Q: The target is a bacterial enzyme, bifunctional 4-hydroxy-2-oxoglutarate aldolase/2-dehydro-3-deoxy-phosphogluconate aldolase: MDKKTVIKAIEENKIVVILRGLDKDQLFNTVSAIRKGGIKCCEVTYDARGIISDEETASNIRMLVDSFPDMHVGAGTVLTEKQVELTAYAGGEFIISPDVNPAIIKKTVAMNLVSMPGALTPSECTLAHRSGADFIKLFPNSEMKPTYLKAISAPLSHLKFIAVGGVNENNVVDYLNAGAVGIGVGSAITDKKLIESGDYATLTALAKKYTDAIKSCK

The starting design, and current lead, is an 87-residue minibinder: MDLKLYTNRKLTEGELKKVEEILKREYRKQTGKELNIDLEELKSNQTENPEEISDDVIVVKFKDSSGKNFRLKLNKDFEVIRFVELR

Computed backbone of the complex, before any changes:
Amino acid sequence: MDKKTVIKAIEENKIVVILRGLDKDQLFNTVSAIRKGGIKCCEVTYDARGIISDEETASNIRMLVDSFPDMHVGAGTVLTEKQVELTAYAGGEFIISPDVNPAIIKKTVAMNLVSMPGALTPSECTLAHRSGADFIKLFPNSEMKPTYLKAISAPLSHLKFIAVGGVNENNVVDYLNAGAVGIGVGSAITDKKLIESGDYATLTALAKKYTDAIKSCK
Amino acid sequence: MDLKLYTNRKLTEGELKKVEEILKREYRKQTGKELNIDLEELKSNQTENPEEISDDVIVVKFKDSSGKNFRLKLNKDFEVIRFVELR
């Protein structure tokens, strides 16, 4: 199955940076900066409000795929089968959703993309897994402690958890030690003030804090 | 055929043969058609750019005879990461 190498890459890099609400120039500069900091995986979020069209988001994914061939680019906030198709044809490698929707998971698998639906409870996690999910995005993790991840993963040890929500440079190792195979980080890295001021050198240094912390974790 | 091979380093002739075989296999699997390419076409269209691409991946982009755009991405061990028609 072609997606095995993408799954391995996610597991090896252990971090996906979430790119929400950025225009095309901000996306290019932000990905360039985090790439210099050692980030290899990022997700571009679709706009559930519809202010930015699905086609514009797919165009942004295509731009990143073309500009940064060594990045593993996926899509987030994927709520429709059309968004899965658009992502696939833009060259995206994985699909992240906030919820468990078996139709979206099955479409993702049918298009040979890595599936990472958001789930919080054992029932949601097992439904996602039965539907074909490759990873479970444990979300919204900000409402939980790392001990929740440890507790839920004990009876569900066959599931691969990506902890998302409330993760920052100070707690990323805690989630990996609790058994997460990776983490998702949004605003803690994609700092709006840094991006708006054009301070991408500081953004690179911030990204490097995460990749260094991950390297220290065995 | 409008083909480009993006690498961090110059590939050996043996490595180029691996890329050729993989590209033909993946194209046939997805389209049912044979891709008319030879080793010299890959060799002459190799672009080394260590600032744009790390040593972790190898990328081939091409347009087939029907005008469709394709992208093959391999890891450093020549395992397929993704082969896709870009639209």

Where does it sit?

A: It covers the target's Pro69–Met71 loop, neighbouring His72 and Glu93, and helical residues including Thr5, Val65 and Tyr89. All structures and binding changes here are computed predictions rather than observations.

Q: Would p.Ile53Val with p.Lys61Thr tighten or loosen the binder's grip?

A: Neither, by prediction, so the lead stays. Binder loop residue 53 still rests against target Pro69. Strand residue 61 loses its salt bridge to target Asp66, which suggests that pairing is dispensable here.

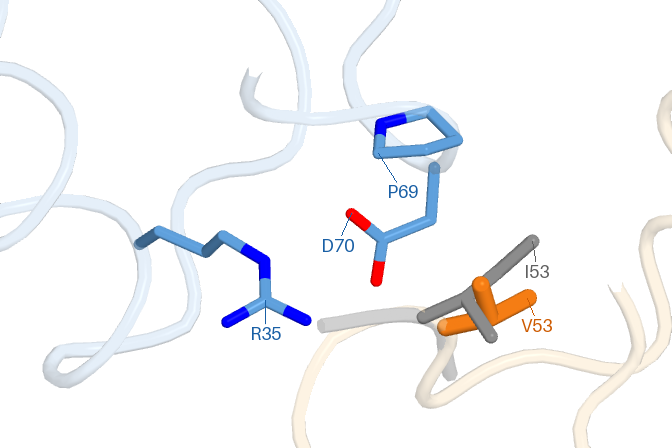
The p.Ile53Val edit, old side chain gray and new orange, with target Arg35, Pro69 and Asp70 in blue. Each close-up shows one of several predicted models, with close polar atoms joined by dashes; some don't hold up in repeat predictions, and the text doesn't count them.

Q: Does p.Glu85Leu undermine what the current lead does well?

A: Yes, predicted binding weakens. This binder strand position only grazes target Tyr89 with either side chain, so its direct contacts don't explain the loss.

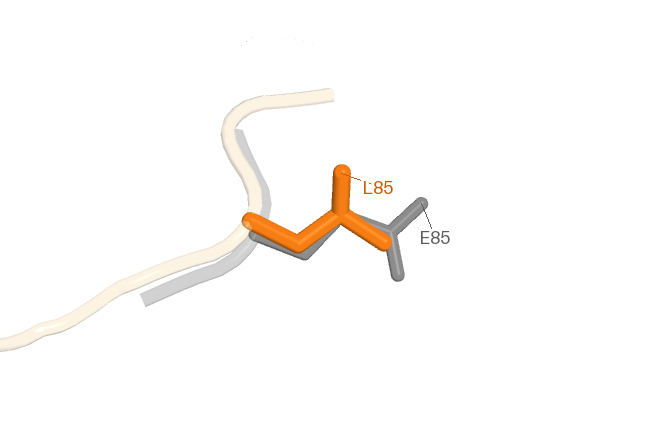
The p.Glu85Leu edit, with no target residue close enough to draw.

Q: Which binds more tightly, the p.Glu85Met variant or the current lead?

A: The lead is expected to. Methionine also scarcely reaches target Tyr89. With two hydrophobic replacements faring worse, glutamate's charge or polarity may matter.

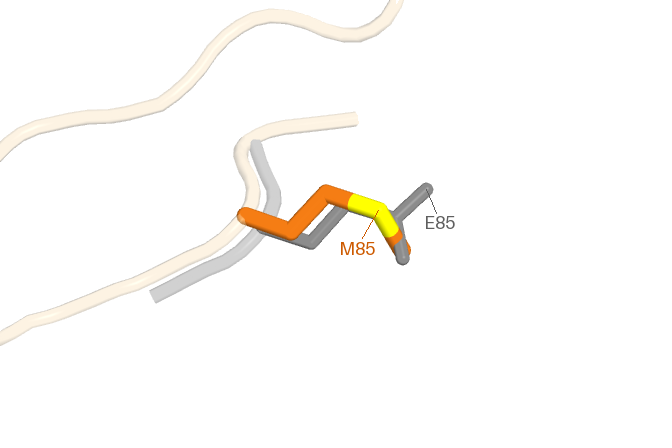
The p.Glu85Met edit, with no target residue in drawing range.

Q: Is the p.Glu51Tyr variant a poorer binder?

A: No, it is modelled as equivalent, and isn't kept. Binder loop residue Glu51 skims target Arg35, whereas tyrosine lies against target Ser67 and Pro69. Lost packing elsewhere, including binder Ser54 against target Asp70, may offset that gain.

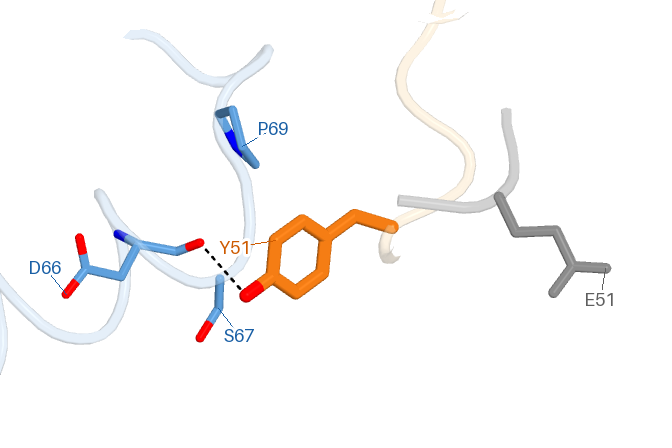
The p.Glu51Tyr edit near target Asp66, Ser67 and Pro69, with the old binder laid onto the new pose.

Q: Is combining p.Glu52His, p.Val80Arg and p.Glu85Thr affinity-enhancing, affinity-reducing or neutral?

A: Affinity-reducing, by prediction. Binder loop residue 80 keeps its backbone hydrogen bond to target Thr5 and adds a salt bridge and hydrogen bond to target Asp2, while binder positions 52 and 85 remain marginal. Replacing Glu85 may again be costly, but the effects aren't separable.

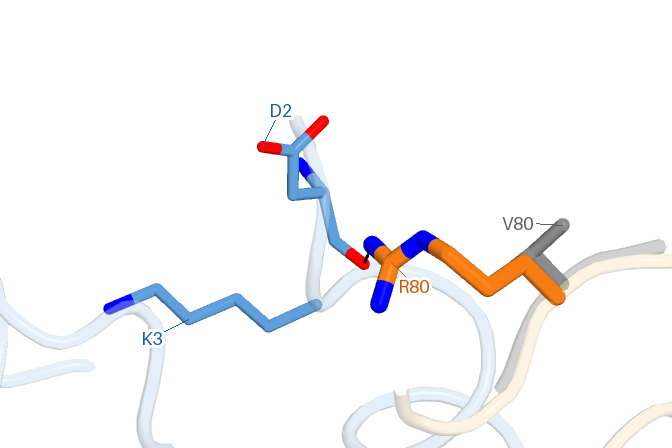
The p.Val80Arg edit beside target Asp2 and Lys3.

Q: Would p.Asn75Leu, p.Glu79His and p.Arg87Phe together tighten or loosen the grip?

A: Loosen it greatly, in a prediction that yields no reliable placement. In the lead's loops, Asn75 brushes target Thr5, Glu79 leans on it, and Arg87 meets target Tyr89 through packing and a backbone hydrogen bond. No single edit can be blamed.

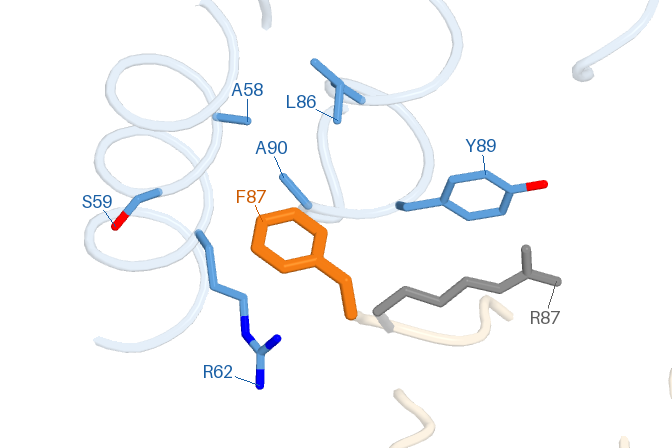
The p.Arg87Phe edit near target Arg62, Tyr89 and Ala90.

Q: Does p.Glu52Gln with p.Lys73Val undermine the current lead?

A: Yes, predicted binding falls sharply, and the pose becomes uncertain. Binder Glu52 hardly engages, but strand residue Lys73 hydrogen-bonds to the backbone of target Pro69 and Met71 and pairs with target Glu93. Valine can do neither, making it the likelier, though unproven, cause.

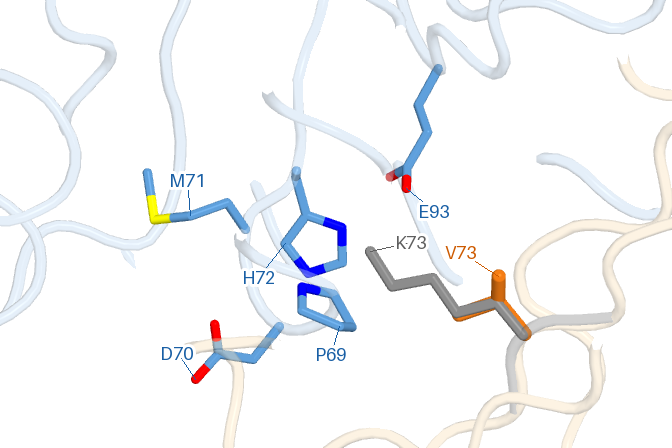
The p.Lys73Val edit laid onto the earlier design's pose, near target Pro69, Met71 and Glu93.

Q: Compare the current lead with a variant carrying p.Lys29His, p.Val80Ala and p.Arg82Leu: which binds more tightly?

A: The lead, by a wide predicted margin; the variant can't be placed confidently. Binder helix residue Lys29 only grazes target Asp2, and Val80 bonds through its backbone. Strand residue Arg82, however, hydrogen-bonds to the backbone of target Gly92 and Asn112. Leucine's side chain cannot, which plausibly contributes.

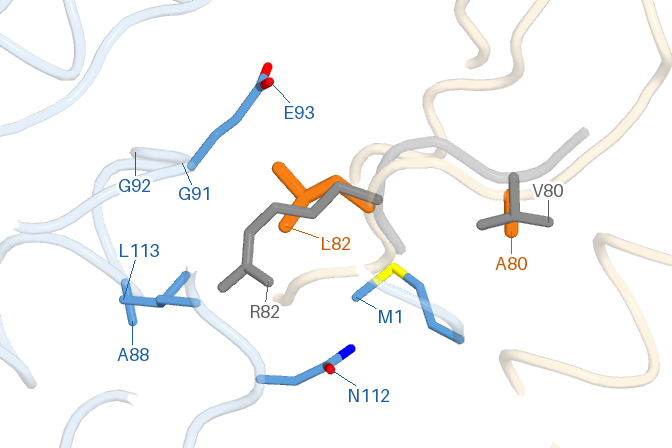
The p.Arg82Leu and p.Val80Ala edits near target Met1, Gly92, Glu93 and Asn112.

Q: Does p.Arg82Lys alone make a poorer binder?

A: Yes, it is predicted to. Lysine keeps the charge and the bond to target Asn112, but loses the Gly92 bond and Glu93 packing. Arginine's broad tip, with several hydrogen-bond donors, seems better at spanning these target loops.

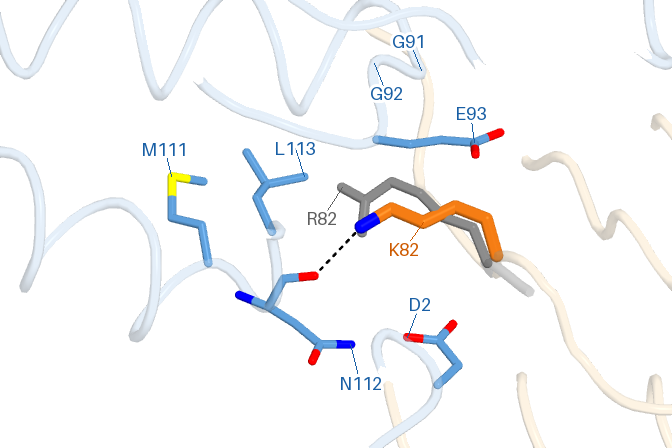
The p.Arg82Lys edit near target Gly92, Glu93 and Asn112.

Q: How would you classify the effect of p.Ile81Trp on affinity?

A: As affinity-reducing in the model. Binder strand residue Ile81 sits against target His72, and tryptophan additionally reaches target Thr5, Val6 and Ala9. Yet binder Ser54 loses a hydrogen bond to target Asp70, and binder Asp56 its salt bridge to target Lys40. The bulk may shift the binder.

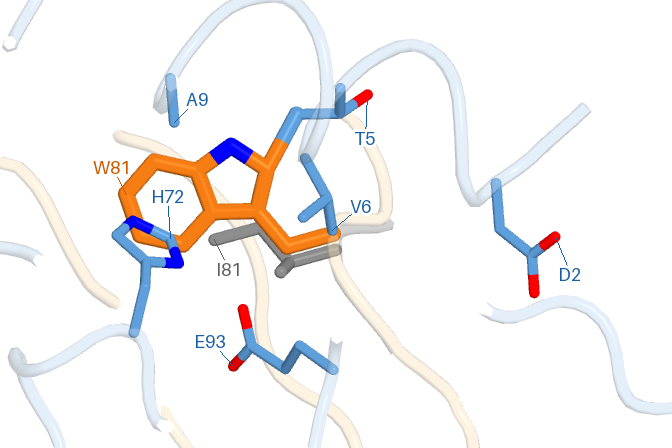
The p.Ile81Trp edit among target Thr5, Val6, Ala9 and His72.

Q: Would p.Glu51Ile, p.Ser54Thr and p.Val80Ile tighten or loosen the grip?

A: Tighten it, the model predicts, and this variant becomes the current lead. Binder Ile51 nestles against target Phe28, Ser67 and Phe68, a largely aromatic patch that should suit it better than glutamate. Binder Thr54 keeps the hydrogen bonds to target Asp70 and adds one to target Lys40, whose salt bridge passes from binder Asp56 to Asp55. Binder Ile80 retains the backbone bond to target Thr5. The three loop edits share the credit.

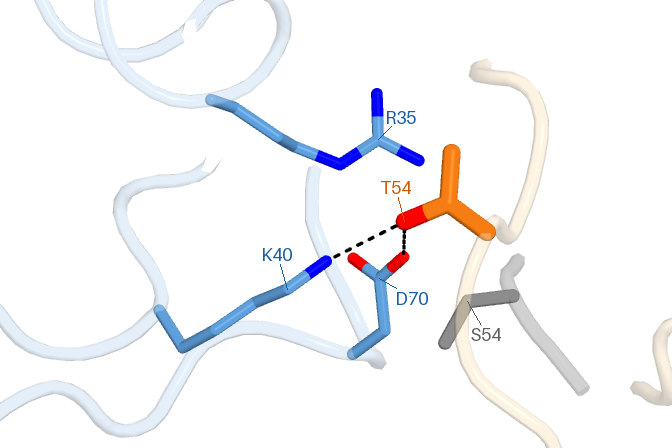
The p.Ser54Thr edit with target Arg35, Lys40 and Asp70.

Q: Do p.Ile53Arg, p.Arg71Tyr and p.Arg87Met undermine this new lead?

A: Yes, computed binding weakens. Binder residue 53 gives up packing against target Asp70 and brings positive charge near target Arg35, possibly unfavorably. Binder Tyr71 still meets target Val65. Binder Met87 keeps its packing and backbone pairing with target Tyr89 but loses another hydrogen bond there, while gaining one to target Arg62.

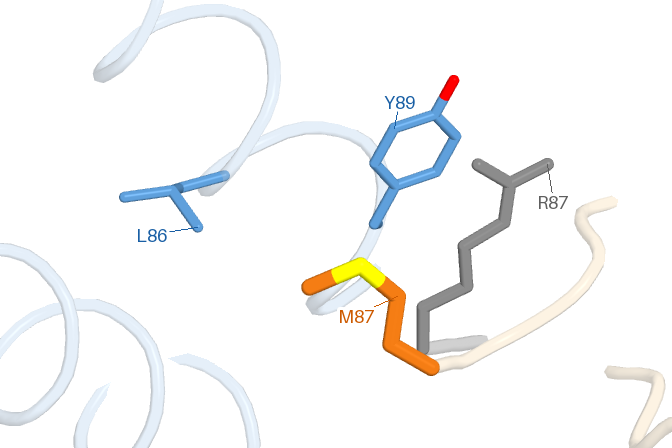
The p.Arg87Met edit beside target Leu86 and Tyr89.

Q: Which binds more tightly, the current lead or the variant with p.Gln46Lys and p.Leu86Met?

A: The variant is predicted to, and takes over as lead. Binder loop residue 46 has no lasting target contact either way. Binder Leu86 touches target Arg62, while flexible methionine also reaches target Ala90 and Gly91. That snugger fit may explain the gain, though neither edit is isolated.

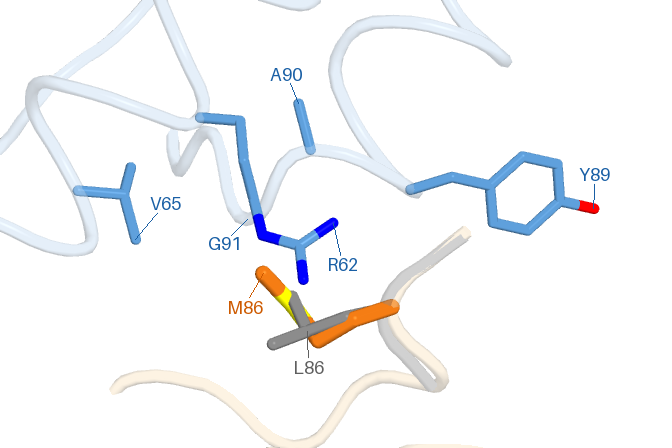
The p.Leu86Met edit near target Arg62, Ala90 and Gly91.

Q: Is the variant with p.Glu52Leu and p.Asn75Ser a poorer binder?

A: Yes, it is expected to be. In the current lead, Glu52 forms a salt bridge with target Arg35; leucine keeps only the backbone hydrogen bond. The shorter binder Ser75 also largely withdraws from target Thr5. Either loss could matter.

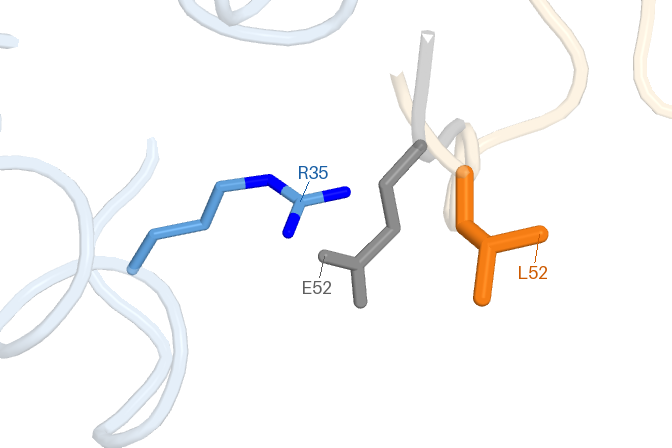
The p.Glu52Leu edit beside target Arg35.

Q: Is p.Lys61His with p.Arg87Ile affinity-enhancing, affinity-reducing or neutral?

A: Strongly affinity-reducing, as computed. Binder residue 61 loses its salt bridge to target Asp66, residue 87 a hydrogen bond to target Tyr89, and Arg82 one to target Met111. Losing that bridge is tolerated in an earlier variant, so suspicion leans toward position 87, though histidine may have its own cost.

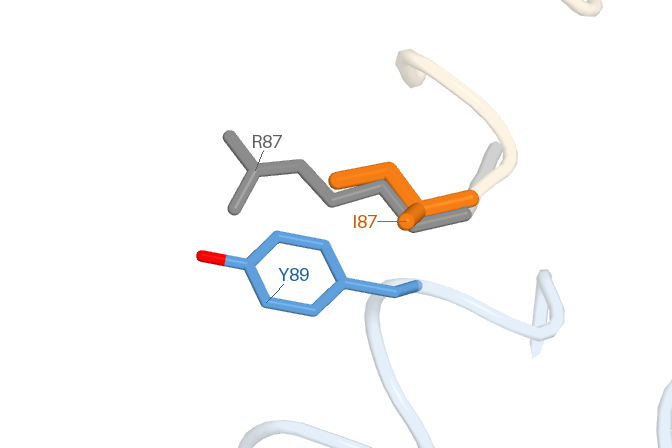
The p.Arg87Ile edit beside target Tyr89.

Q: Would p.Ser66Glu tighten or loosen the grip?

A: Likely neither, according to the model, so the lead stands. Neither side chain at this binder loop position engages the target consistently.

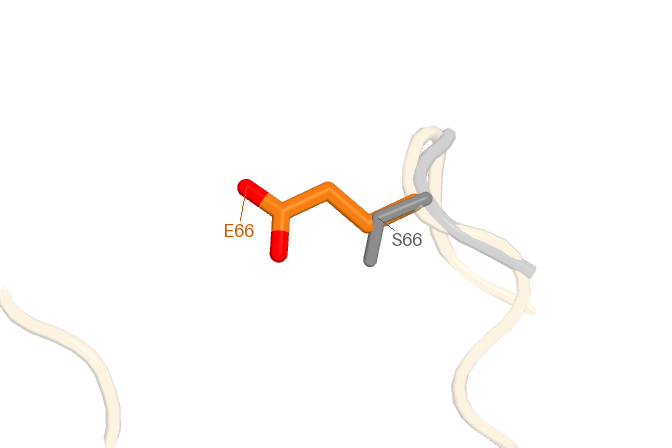
The p.Ser66Glu edit, with no target residue near enough to show.

Q: Does p.Pro50Gly undermine what the current lead does well?

A: No, it is predicted to build on it, and is kept. Neither residue holds a target contact, but binder Thr47 now settles against target Ser67 and Pro69, and binder Asn49 hydrogen-bonds to Ser67. Glycine's flexibility probably lets the loop approach, although binder Thr54 loses a hydrogen bond to target Asp70.

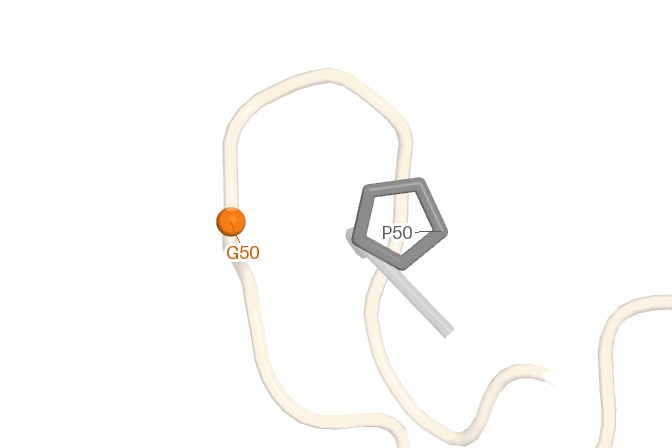
The p.Pro50Gly edit, with the old binder laid onto the new pose and no target residue close enough to draw.

Q: Which design is best overall?

A: The one carrying p.Gln46Lys, p.Pro50Gly, p.Glu51Ile, p.Ser54Thr, p.Val80Ile and p.Leu86Met. It is predicted to bind far better than the start, with a confidently modelled interface.

Its sequence is: MDLKLYTNRKLTEGELKKVEEILKREYRKQTGKELNIDLEELKSNKTENGIEITDDVIVVKFKDSSGKNFRLKLNKDFEIIRFVEMR

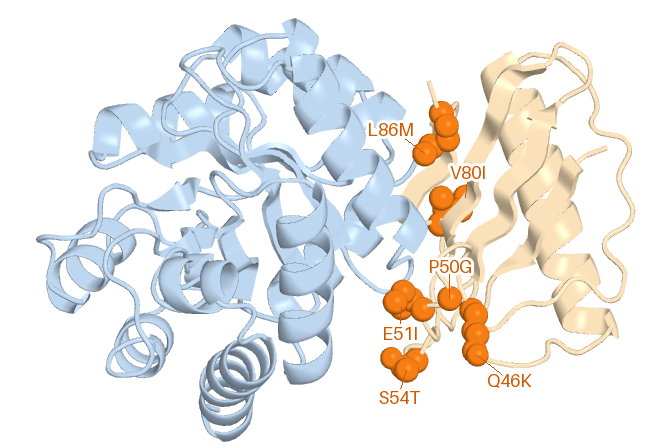
The final complex, target pale blue and binder pale orange, with side chains that differ from the start as orange spheres.

Q: What does this target want from a binder?

A: The predictions favor long, positive hydrogen-bond donors: binder Lys73 and Arg82 for the target backbone around Glu93, and binder Arg87 for target Tyr89. Only Arg82 is examined alone, and even lysine falls short there.

They also favor moderately sized hydrophobic side chains: binder Ile51 against target Phe28 and Phe68, binder Ile81 against target Thr5 and His72, and binder Met86 against target Arg62, Ala90 and Gly91. The binder loop appears to benefit from flexible Gly50, acidic Glu52 and hydroxyl-bearing Thr54, the last two judged only in combinations.

The predictions argue against hydrophobic replacements for the positive anchors, tryptophan at binder position 81, and replacing binder Glu85. Extra contacts at one position need not improve the whole interface.